Mutating a minibinder against antibiotic biosynthesis monooxygenase

Target, antibiotic biosynthesis monooxygenase from Alphaproteobacteria: MTKHTIETVIFRLNDGVSQQEFAKLAHSINDFVAKRDGFIARRLSSSDDGLWIEHVEWATHDAAMAAAAAIENEPGLEPVMKAIDGATLKMHHTALEVSVN

Starting binder: NEEFEKLTEEEIQEELNRLYREFKPRAKELKEKAGDDFDPESFDFVVRMKFGAPLRTFLQRYGRYSPEEIQKKIEAFFERLIEEAR

Predicted starting complex, target first:
Amino acid sequence: MTKHTIETVIFRLNDGVSQQEFAKLAHSINDFVAKRDGFIARRLSSSDDGLWIEHVEWATHDAAMAAAAAIENEPGLEPVMKAIDGATLKMHHTALEVSVN
Amino acid sequence: NEEFEKLTEEEIQEELNRLYREFKPRAKELKEKAGDDFDPESFDFVVRMKFGAPLRTFLQRYGRYSPEEIQKKIEAFFERLIEEAR
């Protein structure tokens, strides 16, 4: 009966960071999430005007929370975090209520 | 790891205080830039992600702490920083 948890992170990039370069940097997060207990799926998308949306599905809320805590200690992600305009970043954790493929 | 000359507890606390003074105005700038979009959970995450590596590196290189002790010090540092900056 445990609903999956959706982690949504919305952000913009600092000036001077190209969309293509950030997409390459963001691949580094794949290795981190793939090894986390409870990981299901990751989708990262962007708009032409520079809005980025990270959507990660986790089996449980606790798995999502543990991953969010662990990522701050993950080596090699500093370039990704440096590229993100931290003042624009919003992070939400919500219960998956409806899913259609 | 390279062998680093370890600091005394007093020297470590002096550097922690210096890092706190450096990070606090930068954390406040993040909050101010967010303006009406400020969200405490997102702010907590961003501050820890942006400032955590220098703090961890310092404690690992110059302190005589276990990994658990380092994590406790980092948590205490950011709990204080985030509370005071928001």
């Amino acid at each position: 009966m445990t609903k999956h948890t959706i982690e949504t992170v919305i952000f913009r990039l600092n000036d001077g960071v190209s969309q293509q370069e950030f997409a390459k940097l963001a691949h580094s997060i794949n290795d981190f999430v793939a090894k986390r207990d409870g990981f299901i799926a990751r989708r990262l998308s962007s708009s032409d005007d520079g809005l980025w949306i990270e959507h990660v599905e986790w089996a449980t809320h606790d798995a999502a929370m543990a991953a969010a805590a662990a990522i701050e200690n993950e080596p090699g992600l500093e370039p990704v975090m440096k590229a993100i305009d931290g003042a624009t970043l919003k992070m939400h954790h919500t219960a998956l209520e409806v899913s259609v493929n | 790891n390279e062998e680093f000359e370890k600091l005394t507890e007093e020297e470590i606390q002096e550097e922690l205080n210096r890092l706190y003074r450096e990070f606090k105005p930068r954390a406040k700038e993040l909050k101010e830039k967010a303006g009406d979009d400020f969200d405490p959970e997102s702010f907590d995450f961003v501050v820890r992600m942006k400032f955590g590596a220098p703090l961890r590196t310092f404690l690992q290189r110059y302190g005589r702490y276990s990994p658990e002790e380092i994590q406790k010090k980092i948590e205490a540092f950011f709990e204080r920083l985030i509370e005071e900056a928001r």

All structures and binding effects described here were predicted by computation, and none was measured.

Variant 1. F45P+M49R changed two residues in the binder's second helix. F45 had rested against target I71, L89 and M91, and M49 against target I71, E72 and M81. With these mutations, the target was predicted to be held more weakly, so the starting design remained the incumbent, the best design so far. No reliable bound structure emerged. Proline disrupts helices and arginine is costly to bury, so either could have been responsible.

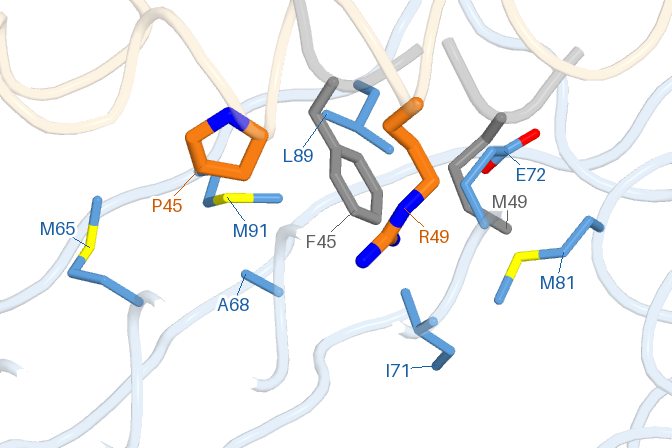
F45P+M49R near target I71, E72, M81, L89 and M91, with old side chains gray, new ones orange and target residues blue. The close-ups each come from a single predicted structure, whose polar contacts are dashed; the text counts only contacts that most of the models share.

Variant 2. F38P+F45W replaced a loop residue that grazed target K90 and enlarged the ring lying on target I71, L89 and M91. Predicted affinity declined from the incumbent's, and the pair was dropped. The new contacts could not be established. Tryptophan may have been too bulky for the site, or proline may have distorted the loop.

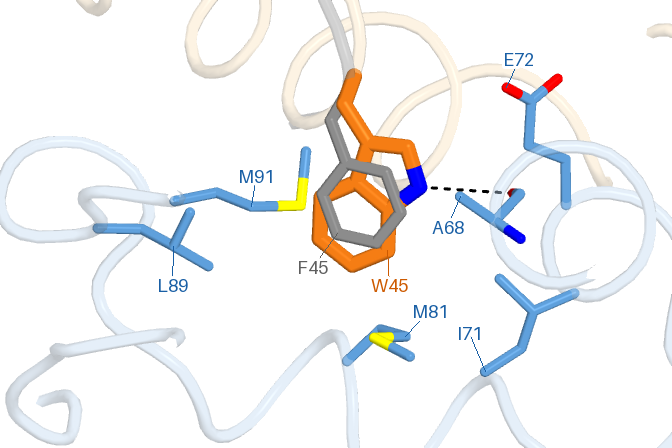
F45W beside target I71, L89 and M91.

Variant 3. K33L+K50M exchanged two binder lysines for hydrophobic residues. K33, in the first helix, had touched target A87, while K50, in the second, had hydrogen-bonded to the backbone of target M81 and I84. Benchmarked against the incumbent, the variant ranked lower for predicted binding and was set aside. Its placement was uncertain. Methionine's side chain cannot donate hydrogen bonds to backbone carbonyls, a plausible cost, although K33L may also have contributed.

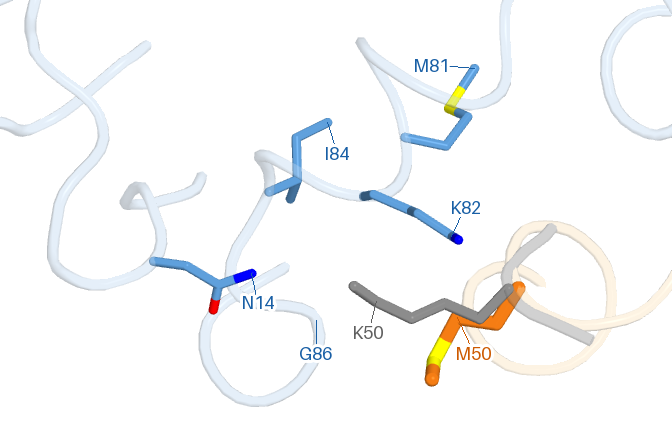
K50M beside target M81, K82 and I84.

Variant 4. L30A+A34T altered the binder's first helix, where L30 had leaned on target G86 and A87, and A34 had only just reached A87. Once the binder took on both, its modelled engagement was impaired, and neither was kept. There was no dependable model of the complex. Shortening the leucine perhaps removed useful packing, and threonine, which branches close to the backbone, suits helices less well than alanine.

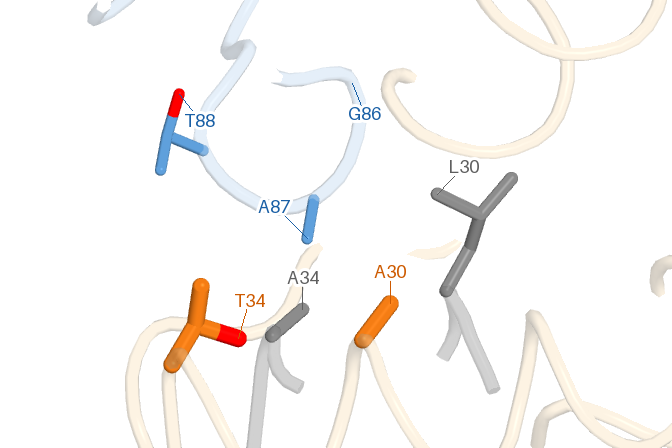
L30A+A34T near target G86, A87 and T88.

Variant 5. A34L+V46N enlarged the alanine near target A87 and put a polar amide in place of the second-helix valine lying against target G86 and L89. Computed binding went down, so the incumbent stood. The binder could not be positioned with confidence. Asparagine may have been buried without a hydrogen-bond partner, though the leucine's effect could not be separated out.

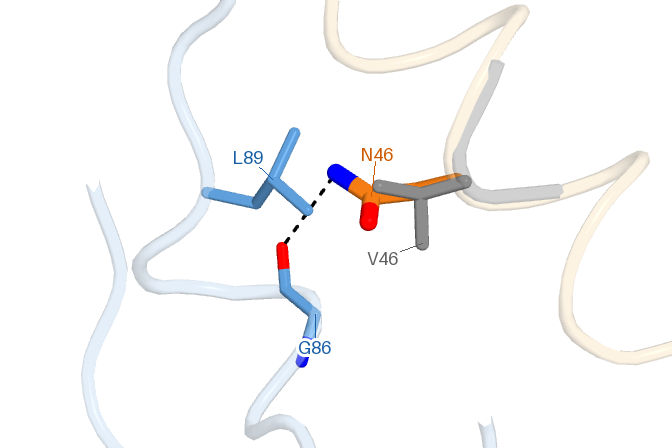
V46N facing target G86 and L89.

Variant 6. V46L+R56K made two conservative swaps in the second helix. V46 had contacted target G86 and L89, and R56 had both touched and hydrogen-bonded to target N73. Predicted recognition of the target was poorer than in the incumbent, and the variant was discarded. No trustworthy contacts were available. Leucine may have fitted badly in valine's space, or lysine may have failed to reproduce arginine's interactions.

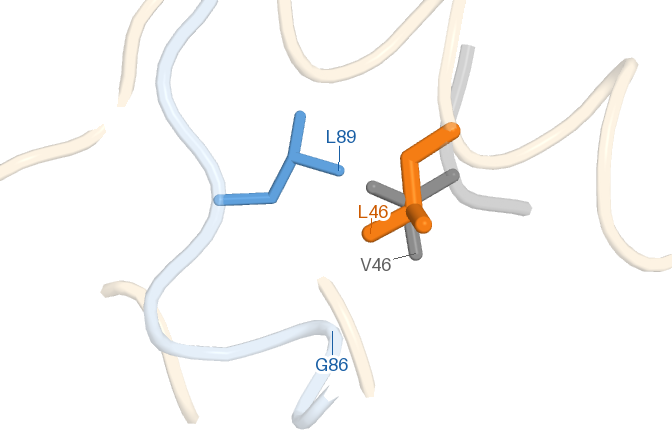
V46L facing target G86 and L89.

Variant 7. A34M+Q71R changed two marginal contacts: A34 had brushed target A87, and Q71, in the binder's third helix, had brushed target E72 and N73. With this pair, the target was expected to be held more tightly, and the variant became the incumbent. M34 now packed against target A87, whereas R71 made no lasting contact. Methionine's reach may have helped, as may arginine's positive charge in the vicinity of target E72, but neither mutation was tested alone.

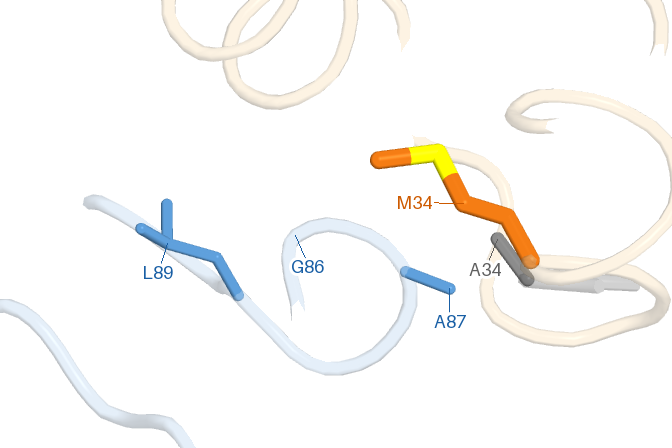
A34M near target G86, A87 and L89.

Variant 8. M34A+K50M reverted the methionine on target A87 and replaced the lysine bonded to the backbone of target M81 and I84. Predicted affinity fell far below the incumbent's, so M34 and K50 stayed. No convincing bound arrangement was found. This second setback involving K50M suggested that its hydrogen bonds mattered, although the reversion may have added to the loss.

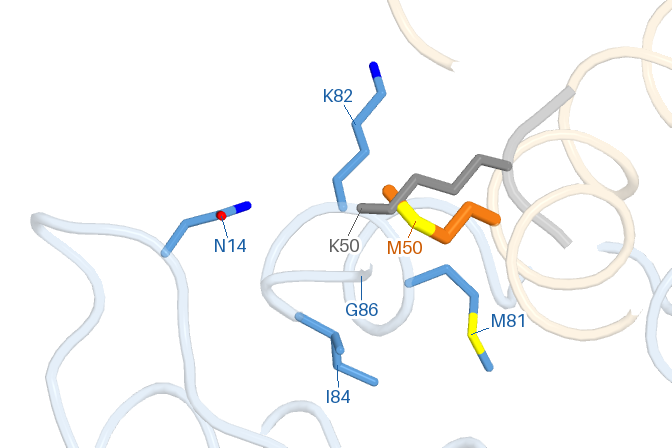
K50M among target N14, M81, I84 and G86.

Variant 9. F45M+R48Y removed the ring on target I71, L89 and M91, together with the second-helix arginine lying against target E72. Set against the incumbent, the variant ranked far lower for predicted binding and was rejected. Its contacts remained unresolved. A flexible methionine may have filled the hydrophobic site less well than a flat ring, and tyrosine offered no positive charge to the target's glutamate.

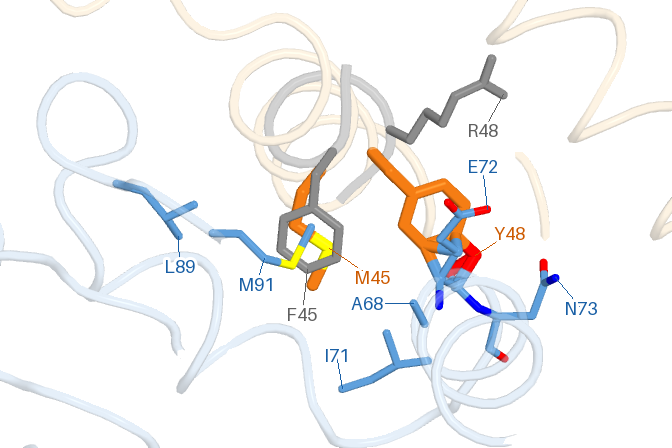
F45M+R48Y near target I71, E72, L89 and M91.

Variant 10. D39N+R56G neutralized a loop aspartate resting on target K90 and removed the side chain that touched and hydrogen-bonded to target N73. Engagement was predicted to be impaired, and the incumbent was retained. N39 only skimmed target M91, and G56 had no stable partner. Binder D37 traded its backbone hydrogen bond to target K90 for packing and a salt bridge. That apparently did not offset the lost contacts, or glycine's tendency to loosen a helix.

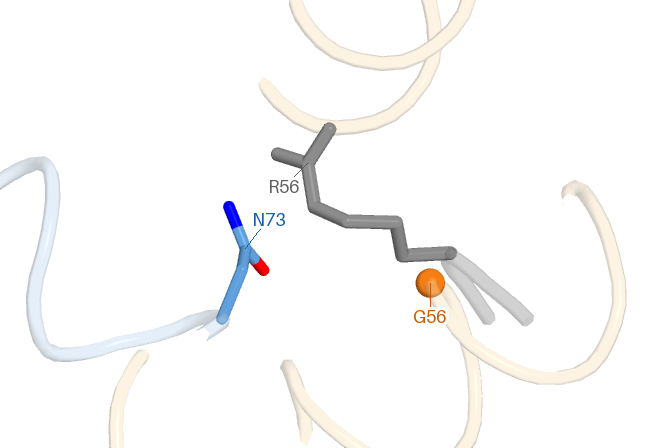
R56G beside target N73.

Variant 11. L30I, made alone, shifted the branch point of the side chain touching target G86 and A87. Computed binding stayed about the same, so the mutation was not adopted. I30 made only faint contact with those residues, while binder D37 gained packing against target K90. Close contact from position 30 therefore seemed dispensable, at least with a hydrophobic residue of similar size there.

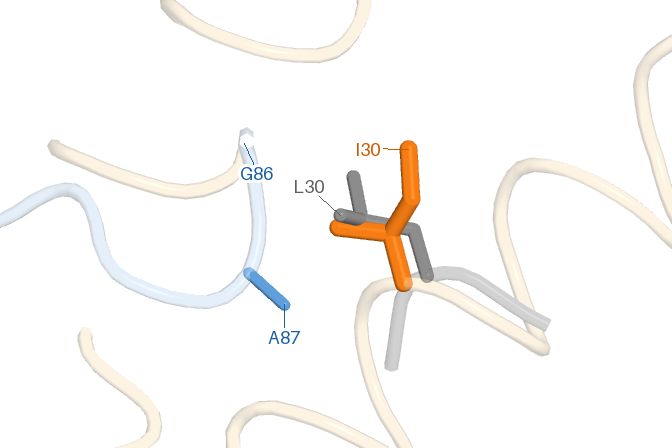
L30I beside target G86 and A87.

Variant 12. F45V+R48T shortened the binder residues that had covered target I71, L89 and M91 and target E72, respectively. Modelled recognition was far poorer than in the incumbent, and both mutations were dropped. The complex was too uncertain to interpret. Valine probably underfilled the hydrophobic site, and threonine lacked arginine's reach and charge. Every replacement of F45 had accompanied a decline, though always alongside another mutation.

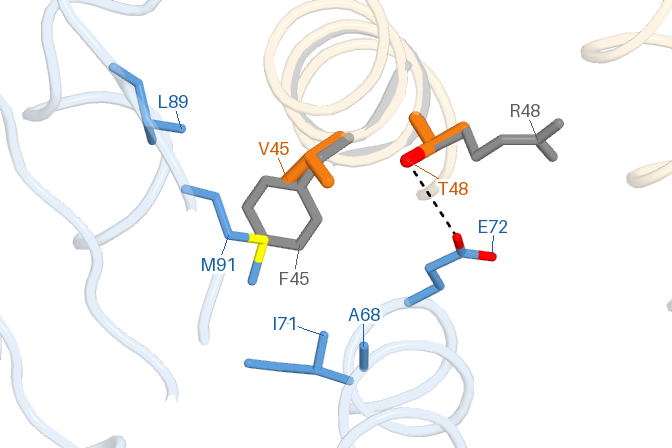
F45V+R48T near target I71, E72, L89 and M91.

Variant 13. L30I+F78L revisited the leucine on target G86 and A87 and changed a third-helix phenylalanine that had no persistent target contact. The target was predicted to be held more tightly, and both mutations entered the incumbent. I30 again only grazed its neighbors, but L78 settled against target E72. Binder F45 also gained contact with target A68, and binder M49 with target I84 and L89. Because L30I alone had been neutral, F78L was the likelier cause, perhaps letting the helices sit more snugly on the target.

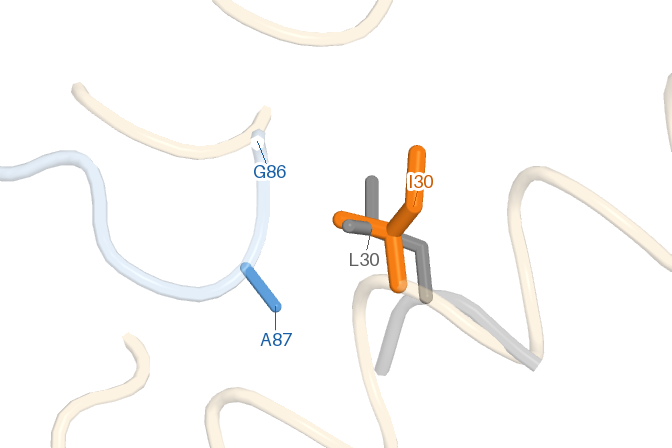
L30I next to target G86 and A87.

Variant 14. E75R reversed the charge of a third-helix glutamate that had sat close to another negative residue, target E72. Predicted affinity showed a large improvement, and the variant became the incumbent. R75 lay against target E72 and formed a salt bridge with it, while binder M49 gained contact with target I71. This single mutation earned the credit, most likely because it both removed a repulsion and supplied an attraction.

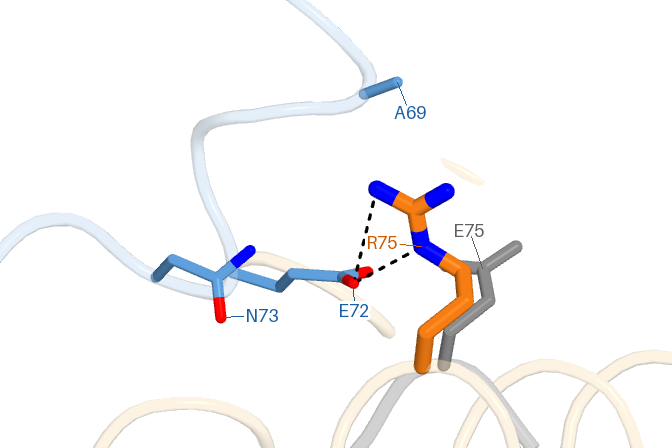
E75R near target A69, E72 and N73.

Variant 15. E41W+K50F put aromatic rings at two second-helix positions. E41 had hydrogen-bonded to target H93, and K50 to the backbone of target M81 and I84. Compared with the incumbent, the variant ranked far lower for predicted binding and was discarded. W41 spread over target M65, A68, M91 and H93, and F50 met target M81 and G86, but binder M49 lost target I84 and L89. The added hydrophobic contact apparently could not replace the hydrogen bonds and the original fit.

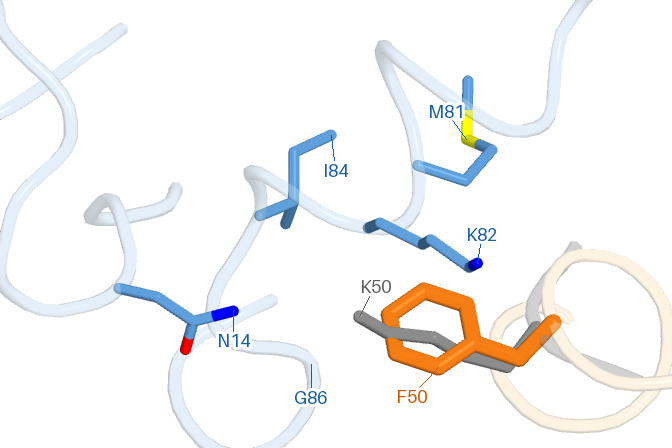
K50F near target M81, I84 and G86.

Variant 16. M34A+K50D trimmed the methionine on target A87 and reversed the charge of the lysine bonded to the backbone of target M81 and I84. With both in place, modelled engagement was impaired, and neither was carried forward. A34 still contacted target A87, but D50 scarcely reached target M81, and binder M49 lost target I71. This pointed toward K50D without isolating it, since a short, negative aspartate is a poor partner for carbonyl oxygens.

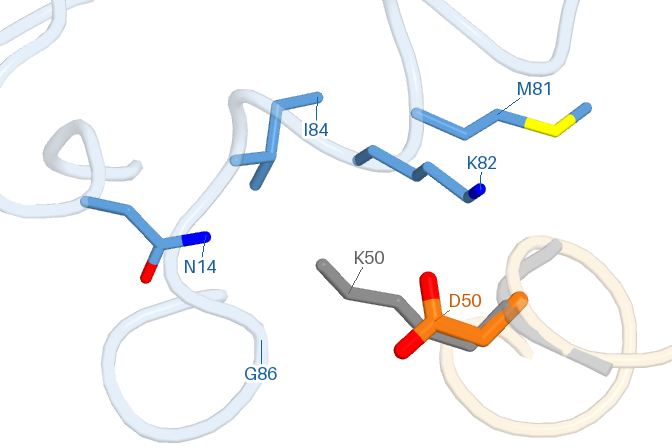
K50D near target M81, K82 and I84.

Variant 17. K72E reversed a charge in the binder's third helix, at a position with no regular target contact. Predicted binding stayed roughly level, and the incumbent kept its lysine. The new glutamate found no steady partner either, probably because it lay too far from the target for its charge to matter much.

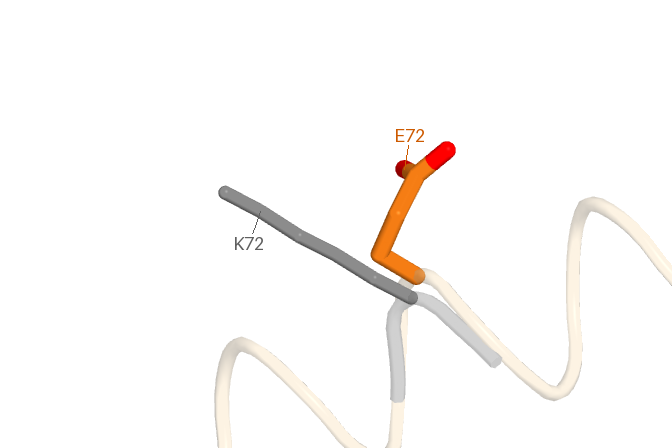
K72E on the binder, with no target residue close enough to be drawn.

Variant 18. L19M swapped one hydrophobic residue for another in the first helix, where L19 had made no sustained contact with the target. Computed recognition was about equal to the incumbent's, so L19 remained. M19 also stayed off the interface, and the binder presumably accommodated the similar side chain.

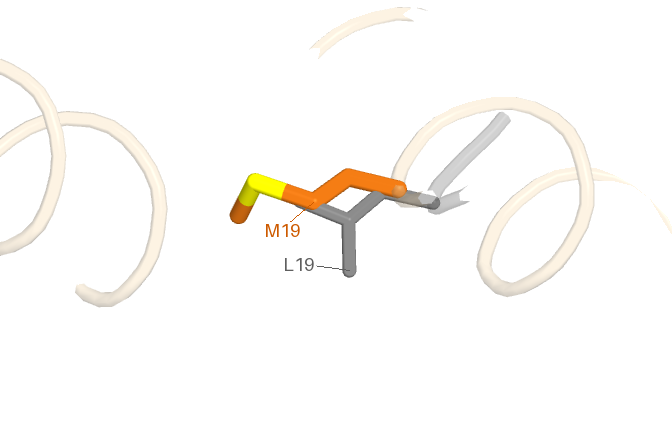
L19M on the binder, with no target residue near enough to show.

Variant 19. M49Y+G52Y introduced two tyrosines into the second helix. M49 had nestled among target I71, M81, I84 and L89, while G52 had lightly touched target E72. The target was expected to be held more weakly, and the incumbent stood. Y49 hydrogen-bonded to the backbone of target A68 and contacted target I71, E72, L77 and M81, while Y52 lay on target E72 and N73. Binder F45 and K50 gained packing on target M81, and binder R56 a hydrogen bond to target N73. However, F45 lost target A68 and I71, and binder R48 lost its salt bridge to target E72. The rings seemed to displace better interactions than they added.

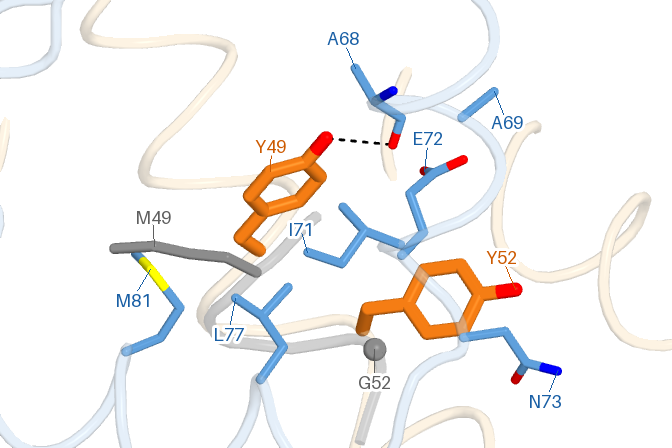
M49Y+G52Y near target A68, I71, E72, N73, L77 and M81.

The best design overall was variant 14, which carried L30I+A34M+Q71R+E75R+F78L. It ranked far above the start for predicted binding, and its interface was modelled with confidence.

Final binder: NEEFEKLTEEEIQEELNRLYREFKPRAKEIKEKMGDDFDPESFDFVVRMKFGAPLRTFLQRYGRYSPEEIRKKIRAFLERLIEEAR

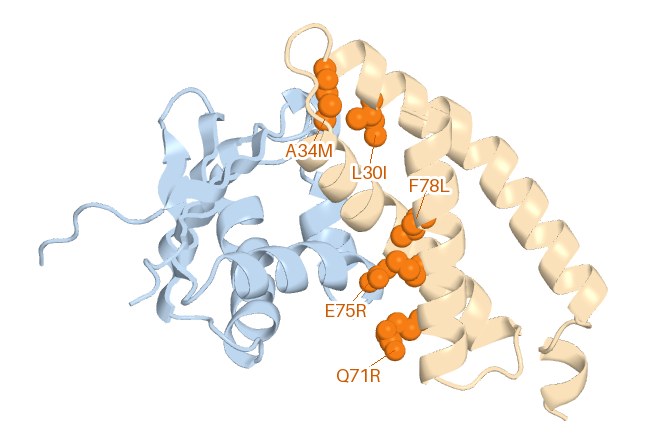
The whole final complex, with the target pale blue, the binder pale orange and side chains that differ from the start as orange spheres.

The predictions favored a closely fitted hydrophobic center on the binder's second helix: phenylalanine at 45 against target A68, I71, L89 and M91, a compact valine at 46 against target G86 and L89, and a flexible methionine at 49 among target I71, M81, I84 and L89. Hydrogen bonds flanked this center. Binder K50 reached the backbone of target M81 and I84, and every variant lacking it fared worse. Binder D37, E41 and S42 bonded to target K90, H93 and M91, respectively, although their individual worth was not tested.

The clearest predicted preference was for positive charge facing target E72, which formed salt bridges with binder R75 and R48 and also touched binder I74 and L78. Leucine at 78 was probably helpful, while M34 on target A87 and R71, which finally rested on target N73, were supported only as a pair.

The predictions disfavored an acidic residue at binder position 75. Less certainly, because those mutations came in pairs, they also argued against reshaping the hydrophobic center, placing proline or glycine in the second helix, and trading hydrogen bonds or salt bridges for aromatic bulk.